The starting design was a 93-residue minibinder, modelled with its second and third helices lying against the target, a GST N-terminal domain-containing protein from a Gammaproteobacteria bacterium. Every structure and effect described here was computed, not measured.

Target sequence: MTEQYILYQYDSCPYCRRVRQFLDRVDMRVPMRDILLDREAYIDLIRGGGKGTVPCLRIERDTGDVEWLYESADIVEYINAQHRKNTLGTMG

Starting binder sequence: NSKYEEIKKLVLKVLENPNLSGEEIQEILEEIMEIFNEIEEEDAGEEFDRYTDSYNELFIELRVAYKFAGLSEEEYKKLAIGKLKEFLKELEK

Backbone model:
């Protein structure tokens, strides 16, 4: 069972850079949408997540359920926990 | 931190110069963001987090408004001035 991620962000945002730097460190590729260049990304963020702040991680589960996780520290913690489960070979 | 003084000077440049264009205002907003990124690389503490939270919100709103909202030059400048006045209050706390 794998989750699908999309990171909503913009390039020069310091908090977004923190998340991108973390993803680079763990060699994890996540599709990204720039809310300042893509009007539909901004609209999707507002409609789905409820507010227009970034970074925000859109998490889609195999069931089709979608969660919008805000705050760079919480995003890093979530992904780090998921990354460790996958690298340890134990699927929980 | 002298970089926060630079940020204040750039905010005041917008507030004190009513003839700036919307494009010139956008350039100054980007310059401020670059300084925040420089501060983050040097010493990102509680003060940085507080100011950056406030500025990120303002930056998104002003960039989205500039690009997508179809505002007149005067409407955009009024919005930008209002947002930057509020941000200046945060910088002076």
């Amino acid at each position: 069972m794998t989750e699908q991620y999309i990171l909503y962000q913009y390039d020069s945002c310091p908090y977004c850079r923190r998340v991108r730097q973390f993803l680079d460190r763990v060699d994890m590729r996540v599709p990204m949408r720039d809310i300042l260049l893509d009007r539909e990304a901004y609209i999707d963020l507002i409609r789905g997540g409820g507010k227009g702040t970034v970074p925000c991680l859109r998490i889609e589960r195999d069931t089709g359920d979608v969660e919008w996780l805000y705050e760079s520290a919480d995003i890093v913690e979530y992904i780090n926990a998921q990354h460790r489960k996958n690298t340890l070979g134990t699927m929980g | 931190n002298s970089k926060y003084e630079e940020i204040k000077k750039l905010v005041l440049k917008v507030l004190e110069n009513p003839n700036l264009s919307g494009e010139e205002i956008q350039e100054i907003l980007e310059e401020i963001m670059e300084i925040f990124n420089e501060i983050e690389e040097e010493d990102a503490g509680e003060e940085f987090d507080r100011y950056t939270d406030s500025y990120n919100e303002l930056f998104i709103e002003l960039r989205v408004a500039y690009k997508f909202a179809g505002l007149s030059e005067e409407e955009y400048k009024k919005l930008a001035i209002g947002k930057l006045k509020e941000f200046l209050k945060e910088l002076e706390k």

From helix 2, the binder's M33 and N37 met the target around S12 and P14, while E40 and E41 formed salt bridges with target R18 and R17, respectively. On helix 3, D49, T52 and D53 gathered around target Y15, and N56 hydrogen-bonded to target Y10. Further along, F59, I60, R63, V64 and F68 covered a largely hydrophobic surface made of the target's Y10, I35, L36, R39 and Y42. Each mutant carried one swap in the binder and was compared with the baseline, the best design up to that point.

A to M at position 44 was predicted to come out about level with the baseline. This loop residue only grazed target R18, and the longer methionine did no more. The binder's E40 lost its salt bridge to R18 at no apparent net cost. The starting design remained the baseline.

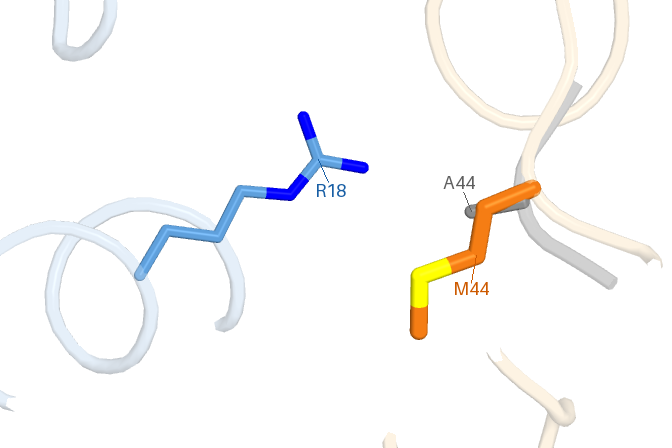
A to M at position 44 beside target R18, with the old side chain gray, the new one orange and the target's residue blue. Here and below, any dashes link polar atoms that lie close in one sampled model; a bond that most other predictions lack is treated as absent in the text.

With E to A at position 40, the modelled complex was likely tighter than the baseline's. The glutamate had paired with target R18, whereas alanine made no lasting contact, so the contacts did not explain the gain. Alanine favors helices, which may have been worth more than the salt bridge. This mutant became the baseline.

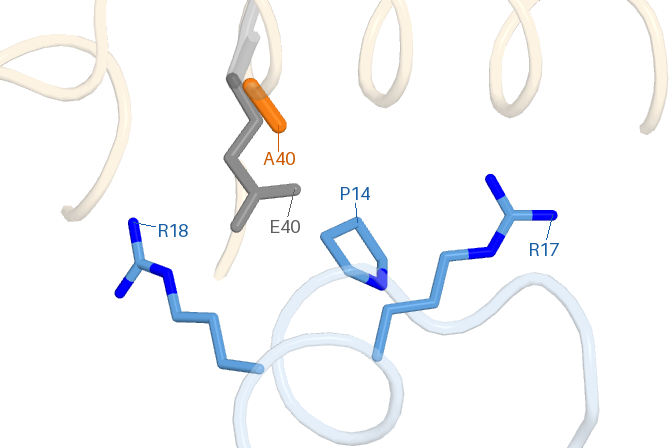
E to A at position 40, with target P14, R17 and R18.

On swapping I to M at position 60, predicted binding went down sharply. Isoleucine had rested against target Y10 and I35. Methionine kept I35 but left Y10 for target G52 and T53, suggesting that the compact, branched side chain fitted this spot better than a long, flexible one. I60 stayed.

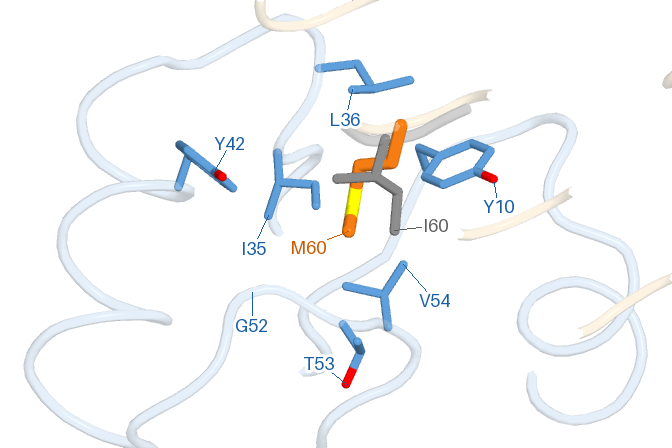
I to M at position 60, with target Y10, I35, G52 and T53.

For the mutant with N to A at position 56, computed affinity declined steeply. Asparagine had lain against target Y10 and hydrogen-bonded to it and to the backbone of target V54. Alanine, with no polar side-chain group, merely brushed Y10. The missing hydrogen bonds were the likely cause, and the swap was dropped.

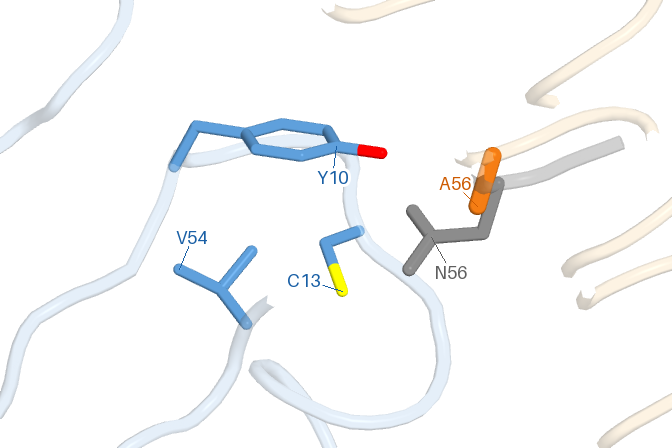
N to A at position 56, with target Y10, C13 and V54.

The model suggested that I to Y at position 60 left affinity far lower than before. Tyrosine could not be placed with confidence, so its contacts were unknown. Its ring may have been too large for the space isoleucine filled beside target Y10 and I35. The baseline was unchanged.

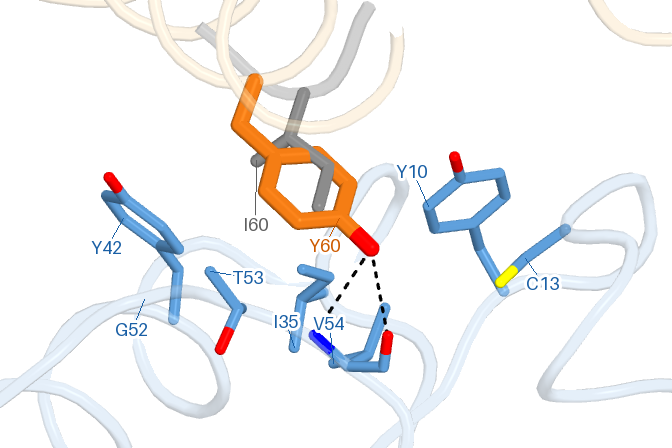
I to Y at position 60, with target Y10, I35, Y42 and T53.

Checked in silico, F to D at position 68 looked like a downgrade and was set aside. Either residue leaned on target R39, but aspartate formed no salt bridge with it. Elsewhere, binder I60 gained packing against target L36 and Y42, while D49 and D53 lost some of their contact with target Y15. A broad ring may have suited the arginine better than a small, charged group did.

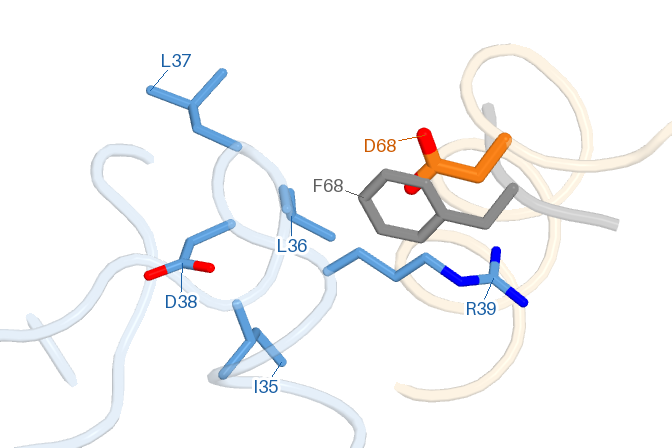
F to D at position 68, with target L36, L37, D38 and R39.

N to F at position 56 was expected to finish far behind the baseline. The ring settled against target P14 and Y15, giving up asparagine's hydrogen bonds to Y10 and V54. Binder T52 gained a hydrogen bond to Y15, but M33, N37 and D49 all lost contacts. Added bulk seemed no substitute for a well-placed amide, and N56 was kept.

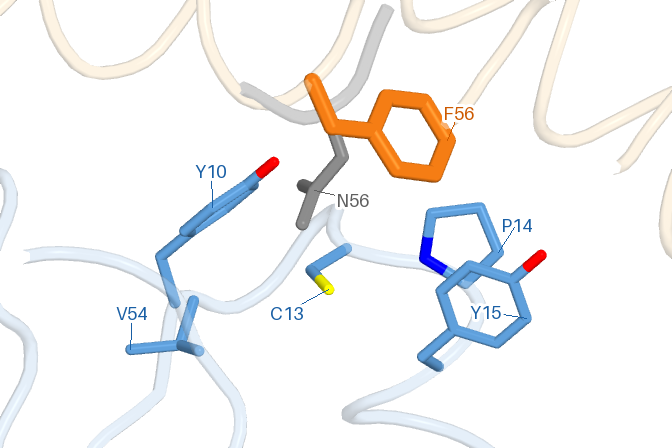
N to F at position 56, with target Y10, P14, Y15 and V54.

The complex bearing V to K at position 64 was predicted to be much looser. Lysine retained valine's contact with target Y42, reached L36 and hydrogen-bonded to the backbone of I35, so the contacts alone did not account for the loss. Drawing a charged group out of water onto a hydrophobic surface may have cost more than these additions repaid. Valine stayed.

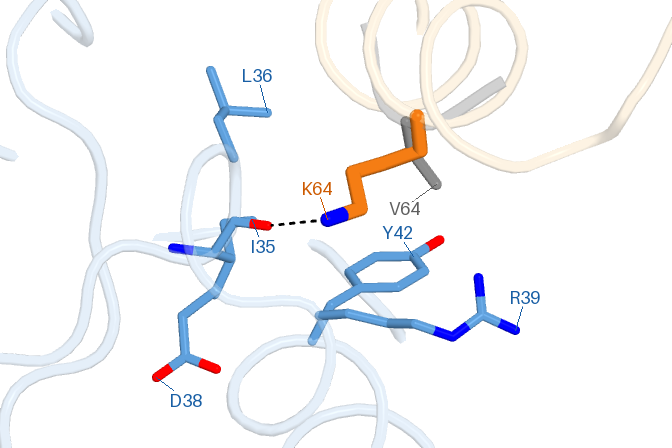
V to K at position 64, with target I35, L36 and Y42.

With R to F at position 63, computed binding fell a long way. Phenylalanine sat against target L36 as arginine had, but binder D53 lost its hydrogen bond and packing with target Y15. The rigid ring may have shifted how helix 3 lay on the target. The swap was not kept.

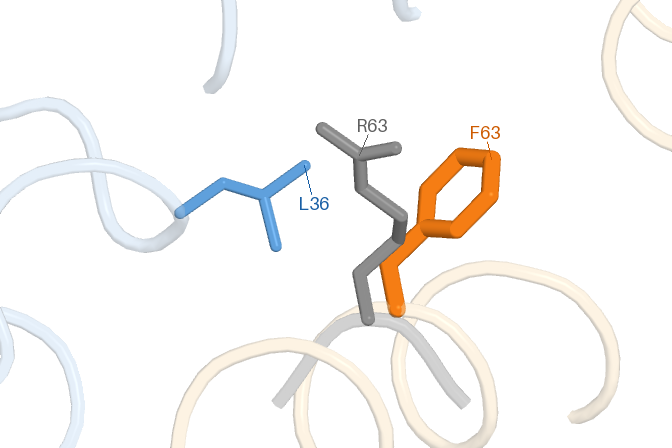
R to F at position 63, with target L36.

For N to D at position 37, predicted affinity declined heavily. Asparagine had hydrogen-bonded to the target's S12 backbone and R17 while touching P14 and R17. Aspartate traded all this for a salt bridge to R17. Binder E41 also paired with that arginine, and T52 lost touch with target P14. The amide's ability to donate a hydrogen bond, which a carboxylate lacks, probably mattered more than charge pairing. N37 remained.

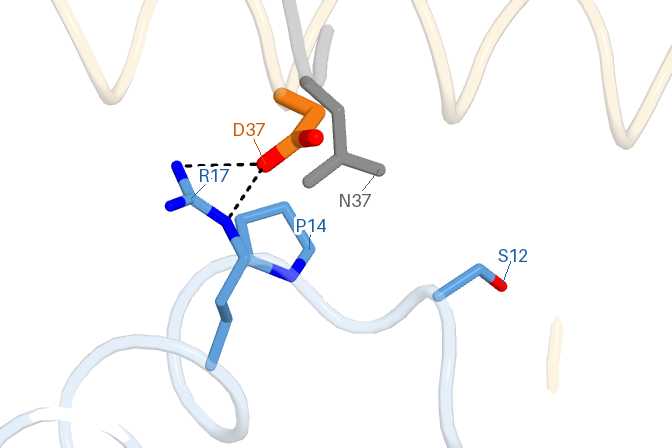
N to D at position 37, with target S12, P14 and R17.

According to the model, R to N at position 63 left affinity higher than before. Old and new side chains alike rested on target L36, so the contacts offered no explanation. A small, neutral residue may have fitted beside the leucine more easily than either arginine or phenylalanine. N63 joined A40 in the baseline.

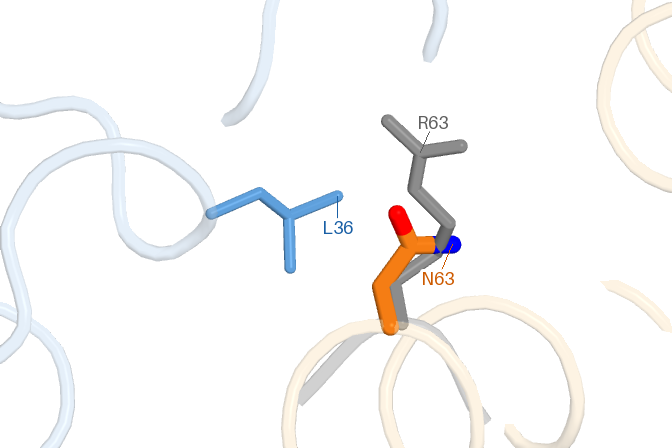
R to N at position 63, with target L36.

In silico, F to H at position 59 looked like a wash. Phenylalanine had spanned target Y10 and L36. Histidine let go of L36 but stayed against Y10 and added a hydrogen bond to it, so the polar gain plausibly offset the lost packing. The baseline kept F59.

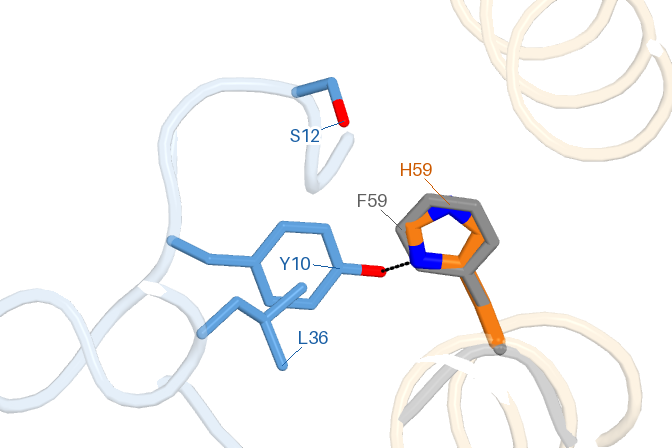
F to H at position 59, with target Y10, S12 and L36.

T to M at position 52 was predicted to come out ahead of the baseline. Methionine lay against target P14 and Y15, as threonine had, and binder I60 now also reached target T53. The longer, nonpolar side chain may have covered the proline and tyrosine rings more fully, and methionine also suits a helix better than threonine does. M52 was carried forward with A40 and N63.

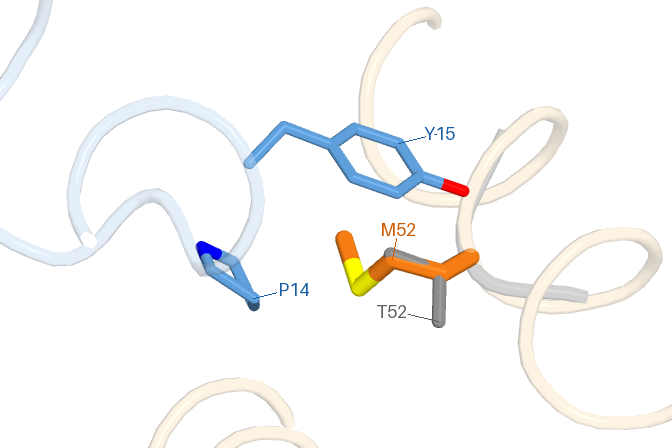
T to M at position 52, with target P14 and Y15.

With D to S at position 53, the modelled complex was likely no tighter or looser. Aspartate had engaged target Y15 through packing and hydrogen bonds, whereas serine hardly reached it. Binder D49 picked up a hydrogen bond to the same tyrosine, which may have compensated. D53 was retained.

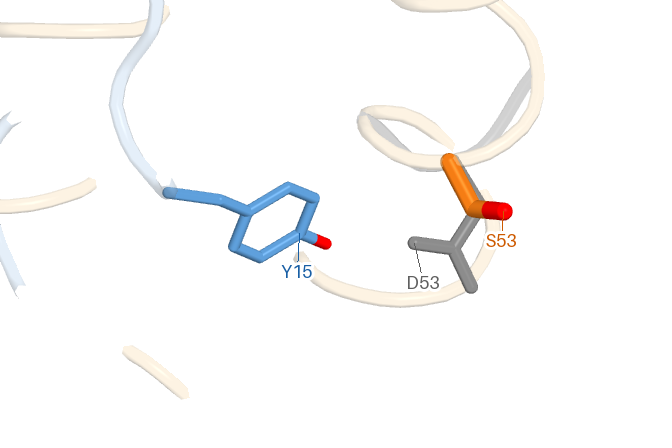
D to S at position 53, with target Y15.

After the swap of P to G at position 18, predicted binding stayed put. Neither residue made a lasting contact with the target from this binder loop, and any flexibility that glycine added seemed to matter little. The baseline stood.

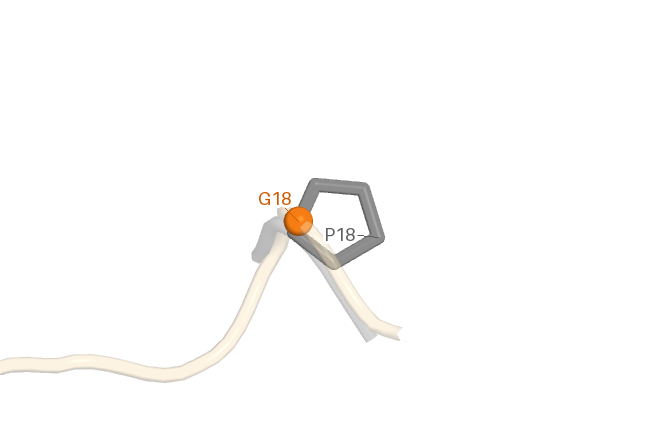
P to G at position 18, with no target residue near enough to be drawn.

For the mutant with M to R at position 33, computed affinity declined sharply. Methionine had nestled against target Y10, S12 and P14. Arginine hydrogen-bonded to S12 and stayed against it but left Y10 and P14, and binder N37 lost its hold on target R17. Those rings appeared to need a nonpolar partner, and M33 was kept.

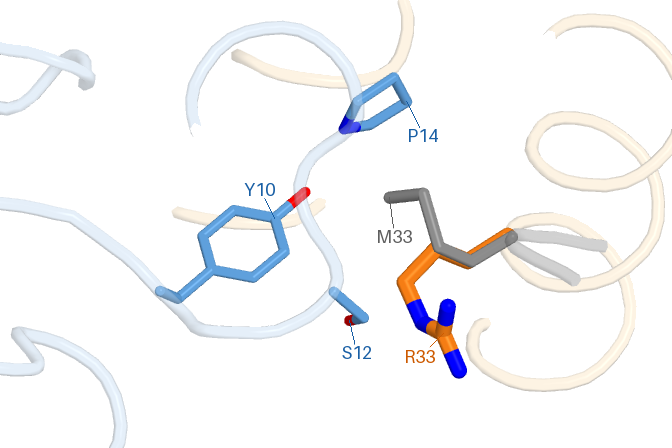
M to R at position 33, with target Y10, S12 and P14.

The model suggested that N to S at position 56 left affinity lower than before. Serine only skimmed target Y10 and, although polar, was probably too short to reproduce asparagine's hydrogen bonds to Y10 and the V54 backbone. Contacts around target Y15 were reshuffled, and binder D49 lost its salt bridge to target R18. The swap was discarded.

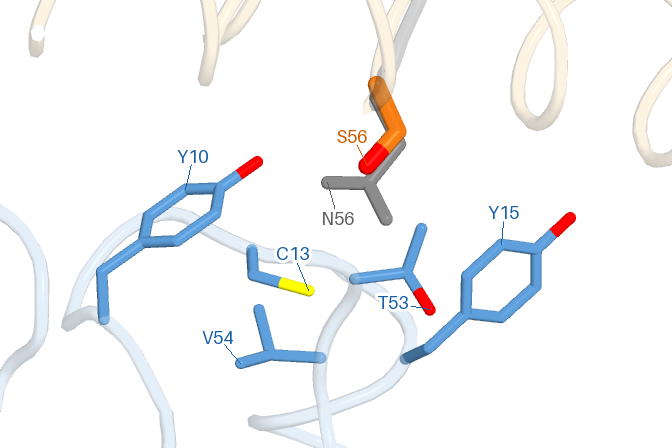
N to S at position 56, with target Y10, Y15 and V54.

The best design overall combined E to A at position 40, T to M at position 52 and R to N at position 63. It was predicted to bind far better than the starting design, and its interface was modelled with confidence.

Final binder sequence: NSKYEEIKKLVLKVLENPNLSGEEIQEILEEIMEIFNEIAEEDAGEEFDRYMDSYNELFIELNVAYKFAGLSEEEYKKLAIGKLKEFLKELEK

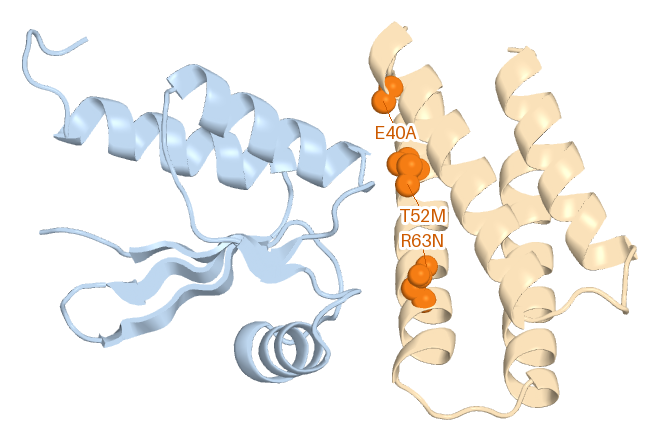
The whole final complex, with the target pale blue, the binder pale orange and the side chains that differ from the start as orange spheres.

Against this target, the predictions favored precisely placed amides amid close nonpolar packing. Binder position 56 called for asparagine, which linked target Y10 to the V54 backbone as alanine, serine and phenylalanine did not. Position 37 preferred asparagine to aspartate beside target S12 and R17. The favored packing came from methionine at 33 against target Y10 and P14, methionine at 52 against P14 and Y15, isoleucine at 60 against Y10 and I35, valine at 64 against Y42, and phenylalanine at 68 against R39. Small, neutral residues did best at binder positions 40 and 63, while 18, 44, 53 and 59 tolerated the swaps tried. The predictions argued against charge at 33, 37, 64 or 68, aromatic rings at 56, 60 or 63, and giving up a snug nonpolar fit just to add a hydrogen bond.